Side-chain swaps in a minibinder against bacterial 4-hydroxy-3-methylbut-2-enyl diphosphate reductase

Target sequence: MKIVLSETLSYCFGVRKTLELTDRLLAERPDRTYYMLGEIVHNEHVIEDLVAKGLRIVQTLEDVPPDGVVILQSHGSARKRYRELEERALEYVDATCPMVKIIHDRIREVEAEGRTPVVIGQVGHEEVRGIVGQVARAIVVKTPDEVTPELFEGVRRAGIVAQSTFIEEDALRIVERIRGIVPDVVFHDTICQPTKTRQREVESHTRRADCVIVIGSKHSANTMHLFHIARKINPQTHLIDKPESVETIAIPSGATVFVASGASTPGELIVEVVRRLEARDGASGRPEEKTAALPGKGKGGGA

Starting binder, 74 residues: MEEGVRRLRRLVEILKKEKLTKYQRESVEVLEFQLEYVPDGSWKEVKDYVKKNELLWELFEKYGGLEEVKEIIQ

Folding the sequences together gives this model.
Amino acid sequence: MKIVLSETLSYCFGVRKTLELTDRLLAERPDRTYYMLGEIVHNEHVIEDLVAKGLRIVQTLEDVPPDGVVILQSHGSARKRYRELEERALEYVDATCPMVKIIHDRIREVEAEGRTPVVIGQVGHEEVRGIVGQVARAIVVKTPDEVTPELFEGVRRAGIVAQSTFIEEDALRIVERIRGIVPDVVFHDTICQPTKTRQREVESHTRRADCVIVIGSKHSANTMHLFHIARKINPQTHLIDKPESVETIAIPSGATVFVASGASTPGELIVEVVRRLEARDGASGRPEEKTAALPGKGKGGGA
Amino acid sequence: MEEGVRRLRRLVEILKKEKLTKYQRESVEVLEFQLEYVPDGSWKEVKDYVKKNELLWELFEKYGGLEEVKEIIQ
């Protein structure tokens, strides 16, 4: 078989920043206890390693003692979260991705201009909650079908931002539908370039592959977006979150196998998957060509 | 890649010394952030960001480095 690796594997810049910062803080300040609301990634091994180093994962700020330090994650937080930290006099380290902060700035500008804020994104996702939490009210839409005259009743001027990981083509369709209803629309395309690059690469390589393997958790929206993009093009698209799962995939002799991953998938998992794919091919040939190098082993869960 | 990253970091430092508009500053800061966290596998994402960012192209043309950037991102 010929194994073709995505050029954009493993963690995005924001996840890398948060994981590297967390690992560094735990190592350099063992006299402090660091708390995080929820998990950075959906990988038990990565989380267990951080917890073993002293990280505490909590559900609410009420569980953080007065001398605890809160790490704010890459996906961003609503304004009220910052007020809560200040009211409780809790020290915090802000690991919010700069590209997410730009989205916050844009939607605040939209509101300040007197436009109705609109967020393209998945209701319930932490990033979208953080974006909506920057303004008094926002309309949230995920699909073109949700764009109705009733939802936009009375809206004359709108300003649109998008969740940083949203599917680019879907966002553009939603914007077009809104422009058909609202006479004055400004779209701030806040989908980050890494998201666009990964999605375009998966779409392109899937057309040339006999089999596609997307590595990541089914609980990761980014991973599932890549899987769905690939699956629409090639029914021989597989989602795996454990290395041993690759052994049950039917791969014809001489097949081209494209390997991609979500933006929260550890490099170590990808390396082991590729190693098992190569072992299935036996020792009959060295890998002839790879599109990109395997991601390095991350310390602190980074690339 | 490591040489490309080092060259772009140097160019970013030149831009940081200039008076920039809000949006120009944001573009430079995002590039700086990406260059800090690009040890593996992300170079294509950085190159695509530079290729698609008109404000960065205008700044490199105005303050220097445009031809070097073209060479770096091919």
């Amino acid at each position: 078989m010929k194994i073709v690796l995505s050029e954009t594997l493993s963690y995005c810049f924001g996840v890398r920043k948060t994981l590297e910062l967390t690992d560094r803080l735990l190592a350099e300040r063992p006299d402090r206890t660091y708390y995080m609301l929820g998990e950075i990634v959906h990988n038990e091994h990565v989380i267990e390693d951080l917890v073993a180093k002293g990280l505490r994962i909590v559900q609410t700020l009420e569980d953080v003692p007065p001398d605890g330090v809160v790490i704010l994650q890459s996906h961003g937080s609503a304004r009220k979260r910052y007020r809560e930290l200040e009211e409780r006099a809790l020290e915090y380290v802000d690991a919010t991705c700069p590209m997410v902060k730009i989205i916050h700035d844009r939607i605040r500008e939209v509101e300040a201009e007197g436009r109705t804020p609109v967020v393209i994104g998945q209701v319930g996702h932490e990033e979208v909650r953080g974006i909506v939490g920057q303004v008094a009210r926002a309309i949230v839409v995920k699909t073109p079908d949700e764009v109705t005259p009733e939802l936009f009743e009375g809206v004359r001027r709108a300003g649109i931002v998008a969740q940083s990981t949203f599917i680019e083509e879907d966002a553009l369709r939603i914007v077009e539908r809104i422009r058909g209803i609202v006479p004055d629309v400004v779209f701030h395309d806040t989908i980050c370039q890494p998201t666009k690059t990964r999605q375009r690469e998966v779409e392109s390589h899937t057309r040339r592959a006999d089999c596609v393997i997307v590595i990541g958790s089914k609980h990761s929206a980014n991973t599932m977006h890549l899987f769905h993009i690939a699956r629409k093009i090639n029914p021989q698209t597989h989602l795996i979150d454990k290395p041993e799962s690759v052994e049950t995939i039917a791969i014809p002799s001489g097949a081209t196998v494209f390997v991609a991953s979500g933006a929260s998938t550890p490099g170590e998992l990808i390396v082991e998957v590729v190693r098992r794919l190569e072992a299935r091919d036996g020792a009959s040939g060295r890998p002839e060509e790879k599109t990109a190098a395997l991601p390095g082993k991350g310390k602190g869960g980074g690339a | 890649m490591e040489e490309g990253v080092r060259r772009l970091r140097r160019l970013v430092e030149i831009l940081k010394k200039e008076k920039l508009t809000k949006y120009q500053r944001e573009s430079v800061e995002v590039l700086e952030f990406q260059l800090e966290y690009v040890p593996d596998g992300s170079w294509k994402e950085v190159k695509d960001y530079v290729k698609k960012n008109e404000l960065l192209w205008e700044l490199f043309e105005k303050y220097g480095g445009l031809e070097e950037v073209k060479e770096i991102i091919q």

The site on this reductase has a nonpolar patch, formed by F13, C97, P98, M99, I102 and P194, among charged residues that include E7, K17, R106, E109, R198 and R200. The binder meets it mainly through helices 2 and 3 and the loop between them. Nothing here is measured in a lab: both the structures and the effects of swaps are computed predictions. Each variant is compared with its parent, the best design so far.

1. Q: What does E45->D/K52->R do in helix 3?
A: The variant is predicted to bind far worse. In the parent, E45 forms a salt bridge with target R198, while K52 sits near the like charge of target R200. A shorter aspartate may fall short of R198, but the variant cannot be placed reliably, and neither swap is tested alone.

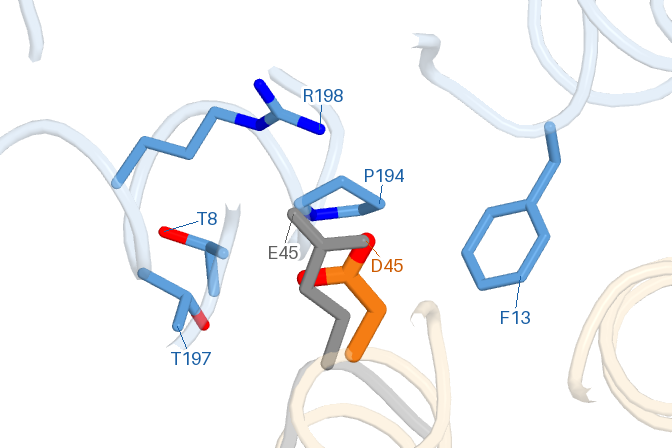
E45->D overlaid on the parent's pose, with the old side chain gray, the new one orange, and target T8, F13, P194, T197 and R198 blue. Here and below, any dashes link polar atoms that lie close in one sampled model; some don't hold up in repeat predictions, and the text doesn't count them.

2. Q: How does F33->M in helix 2 fare?
A: Predicted binding is about the same, and the parent stays. Methionine keeps the ring's contacts with target F13, K17 and P98 but gives up C97 and M99. The binder also shifts, losing some other contacts while its K22 gains a salt bridge to target D105, which may compensate.

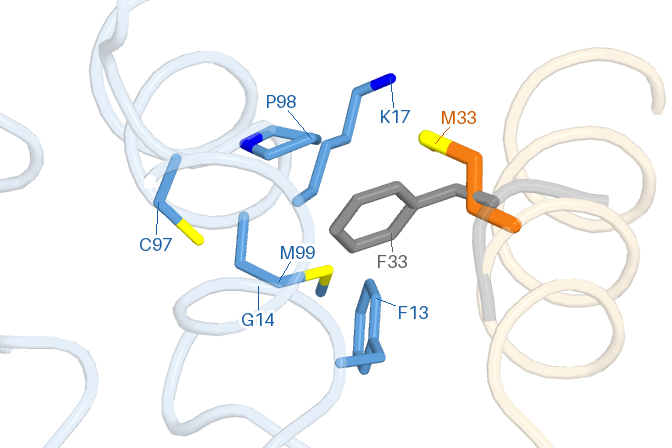
F33->M beside target F13, K17, C97, P98 and M99.

3. Q: What follows from D48->K in helix 3?
A: It is expected to reduce affinity sharply. The parent's aspartate lies against target Q193 and hydrogen-bonds to T197. No dependable pose emerges for lysine, which plausibly loses that bond and brings positive charge toward target R200.

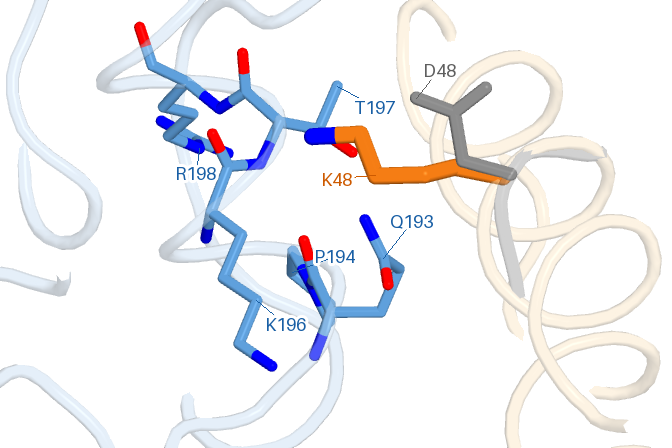
D48->K overlaid on the parent's pose, near target Q193, K196, T197 and R198.

4. Q: What happens with V38->Y in the connecting loop?
A: It comes out far behind in the prediction. Valine only grazes target F13, and the variant's placement is uncertain, so contacts do not explain the loss. The loop may lack room for a ring.

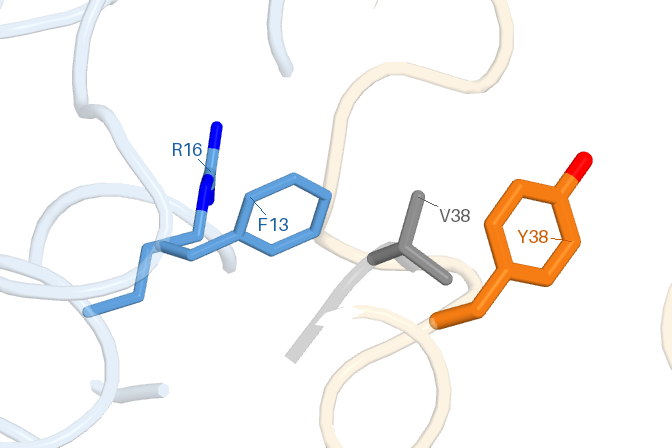
V38->Y near target F13 and R16.

5. Q: How does D48->A compare with the parent?
A: It is predicted to bind much worse, with no trustworthy pose. Alanine's side chain cannot hydrogen-bond to target T197. Since a neutral residue suffers as lysine does, the aspartate itself appears to contribute something.

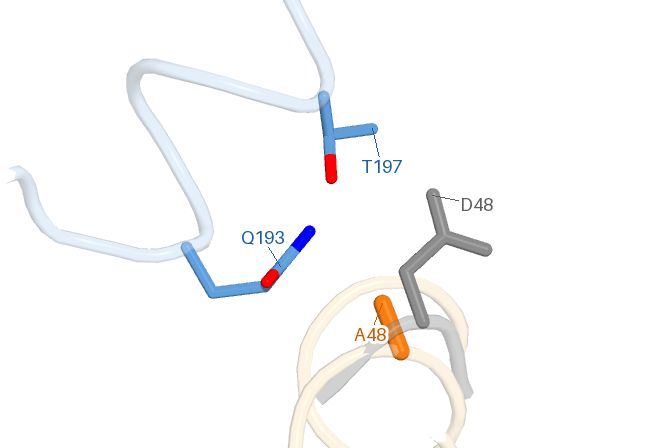
D48->A beside target Q193 and T197.

6. Q: What is the effect of V38->F?
A: A large drop in affinity is expected. The model cannot settle on a pose, so the fate of valine's light contact with target F13 is unknown. Phenylalanine and tyrosine fare alike, which points to ring bulk more than to the hydroxyl.

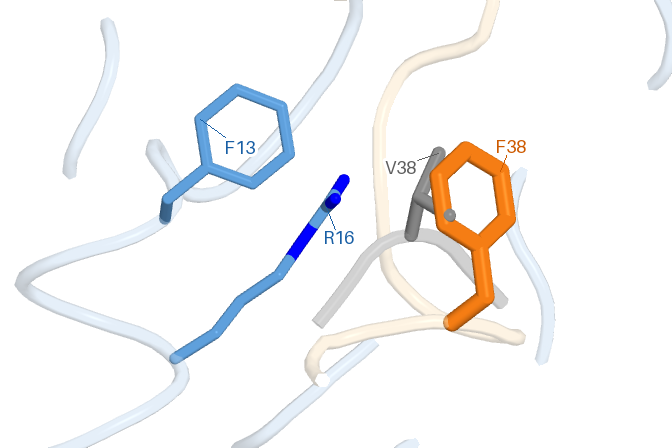
V38->F overlaid on the parent's pose, near target F13 and R16.

7. Q: What does K44->L do in helix 3?
A: It is expected to enhance affinity, and this variant becomes the parent. Leucine gives up lysine's salt bridge to target E7 but still rests against E7, T8 and T197, and adds E201. Binder D48 also gains a salt bridge to target R200. Together, these gains seem to outweigh the lost charge pair.

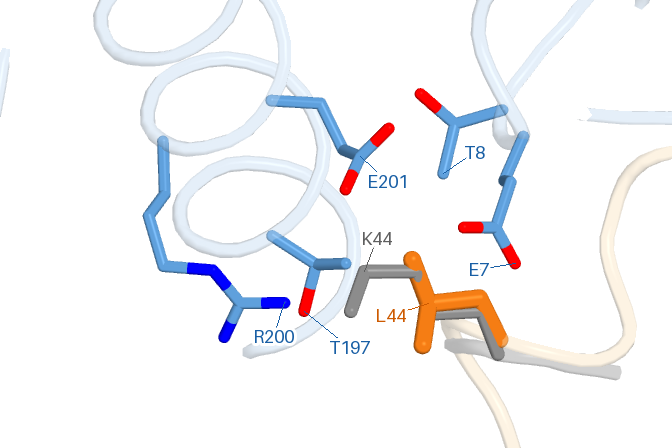
K44->L among target E7, T8, T197, R200 and E201.

8. Q: How does E26->L in helix 2 turn out?
A: It falls far behind in the prediction. Glutamate touches target I102 and pairs with R106, despite the like charge of D105 nearby. Leucine yields no reliable pose, and its inability to form the salt bridge is a likely cause.

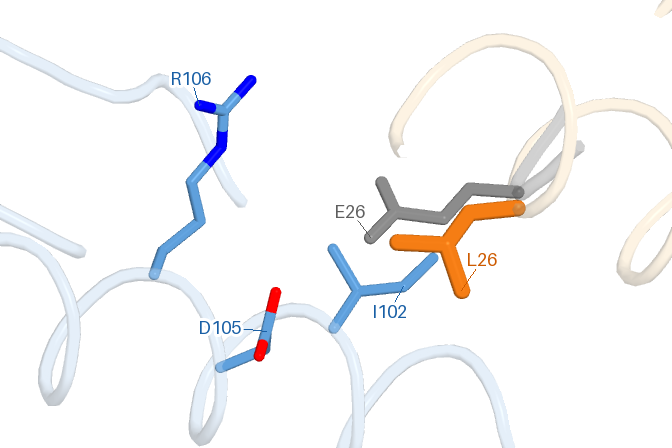
E26->L beside target I102, D105 and R106.

9. Q: What comes of E26->Y?
A: The variant is predicted to bind far worse. Tyrosine contacts target K101 and I102 and hydrogen-bonds to D105, but the bridge to R106 is gone. Binder S42 and E45 also lose touch with target F13. The new contacts apparently cannot replace the old.

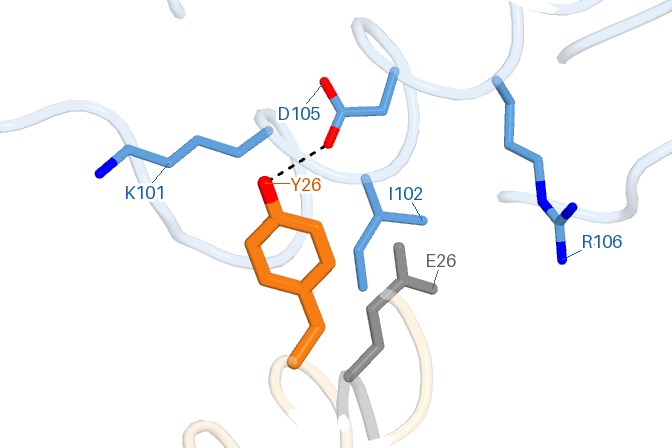
E26->Y beside target K101, I102, D105 and R106.

10. Q: What happens with Q34->E in helix 2?
A: It is expected to reduce affinity greatly. Glutamate keeps glutamine's contact with target F13 and adds M99, so lost packing is not the explanation. More likely, it is costly to withdraw a charge from water and set it against nonpolar side chains.

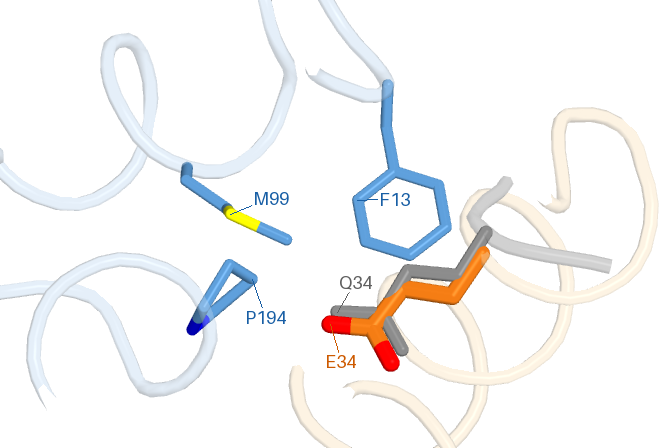
Q34->E near target F13, M99 and P194.

11. Q: How does E26->K/D40->N fare?
A: It comes out far behind in the prediction, without a dependable pose. Binder D40, in the loop, only brushes target G296, whereas E26 pairs with target R106, which lysine would repel. The swaps are not separated, but the result fits the other replacements of E26.

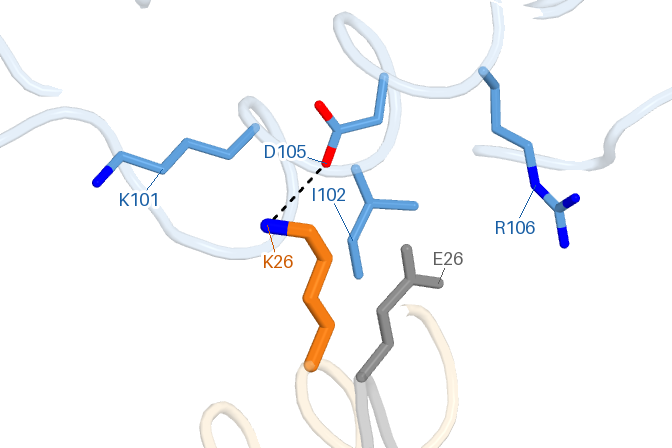
E26->K beside target K101, I102, D105 and R106.

12. Q: What is the effect of Q34->M?
A: The variant is predicted to bind better and becomes the parent, keeping L44. Where glutamine touches only target F13, methionine reaches F13, M99 and P194. A flexible, uncharged chain appears to suit this oily patch, consistent with the penalty for glutamate.

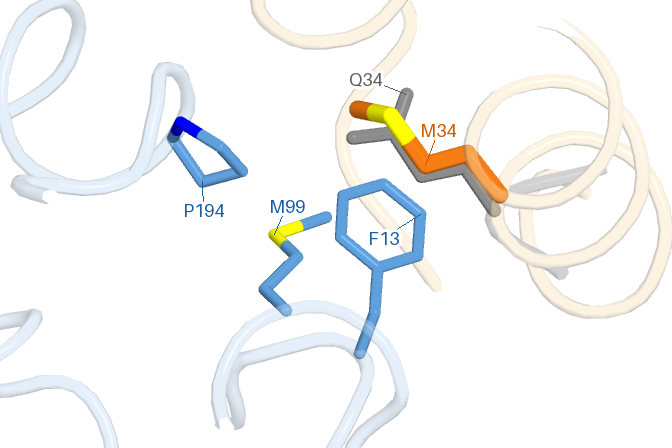
Q34->M near target F13, M99 and P194.

13. Q: What follows from F33->Y/E45->S?
A: The pair is expected to reduce affinity steeply. Tyrosine gains a hydrogen bond with target K17 involving the backbone, but loses F13. Serine keeps only target P194, giving up T8, F13, T197 and the salt bridge to R198. Either swap could be responsible, though both variants that shorten binder E45 fare poorly.

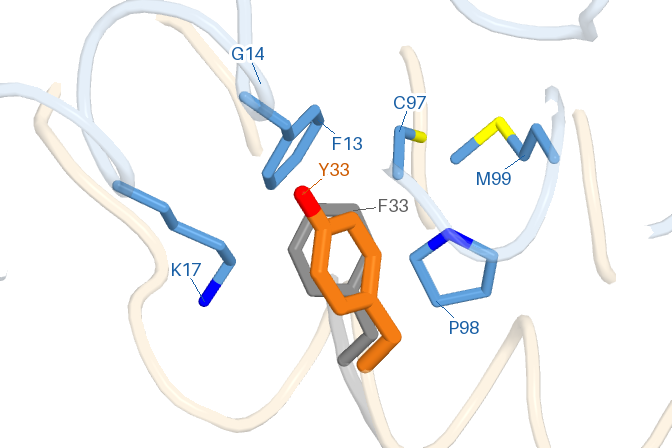
F33->Y beside target F13, K17, C97, P98 and M99.

14. Q: How does Y23->R/P39->S compare with the parent?
A: It comes out ahead in the prediction, and both swaps are carried forward. In helix 2, arginine replaces tyrosine's hydrogen bond to target E109 with a salt bridge, while staying against the like-charged R106. In the loop, proline has no steady contact and serine only skims target R16 and G298, but binder G41 gains a backbone-to-backbone hydrogen bond with target L9. The benefit could come from the charge pair, a more pliable loop, or both.

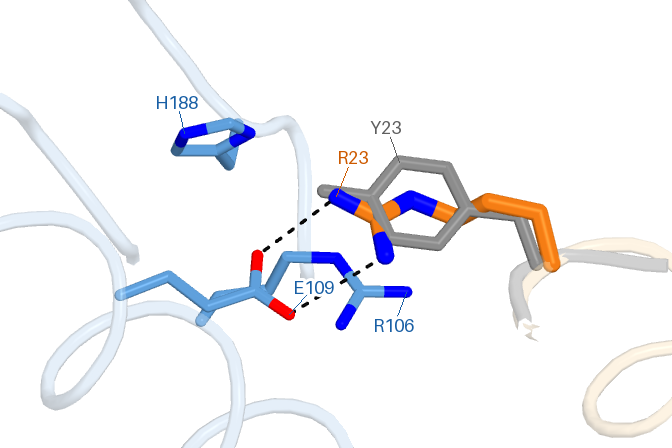
Y23->R near target R106, E109 and H188.

15. Q: What does Y37->F do in helix 2?
A: Expected affinity is essentially unchanged, so the parent stays. Both rings lie against target F13, R16, K17 and E20, and a backbone hydrogen bond with R16 persists. The hydroxyl seems dispensable.

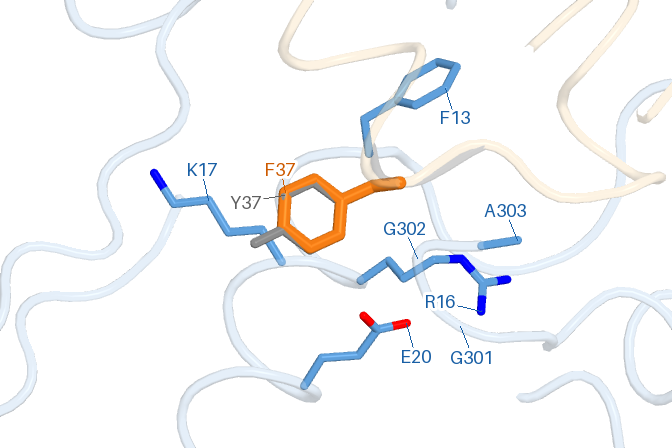
Y37->F among target F13, R16, K17 and E20.

16. Q: What comes of L35->S in helix 2?
A: It comes out about level in the prediction and is not kept. Neither side chain makes lasting contact with the target, which may explain the tolerance. Binder M34 loses its contact with target M99 at no evident cost.

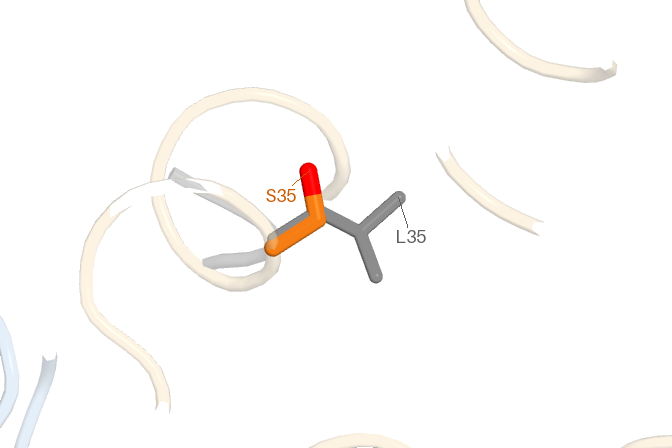
L35->S, with no target residue close enough to draw.

The best design is variant 14, which carries Y23->R/Q34->M/P39->S/K44->L and is predicted to bind far better than the starting binder.

Final sequence: MEEGVRRLRRLVEILKKEKLTKRQRESVEVLEFMLEYVSDGSWLEVKDYVKKNELLWELFEKYGGLEEVKEIIQ

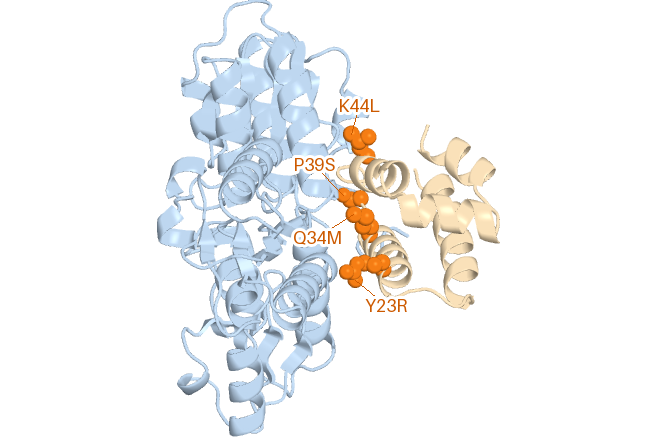
The whole final complex, with the target pale blue, the binder pale orange, and side chains that differ from the start as orange spheres.

Against this target, the predictions favor nonpolar packing around F13 and M99, supplied by binder V30, F33, M34, Y37 and V46. Methionine is preferred to glutamine at binder position 34, and leucine to lysine at 44. Position 33 tolerates methionine, and 37 tolerates phenylalanine.

Around that patch, the predictions favor matched charges: binder E26 with target R106, binder E45 with target R198, and binder D48 with target R200, alongside its hydrogen bond to target T197. They also favor binder R23, facing target E109, together with S39 in the binder's loop. The evidence for positions 23, 39 and 45 comes only from paired swaps.

The changes to avoid, on these predictions, are a negative charge at binder position 34, an aromatic ring in place of V38, removal of the acid at 26 or 48, and probably a shorter side chain at 45.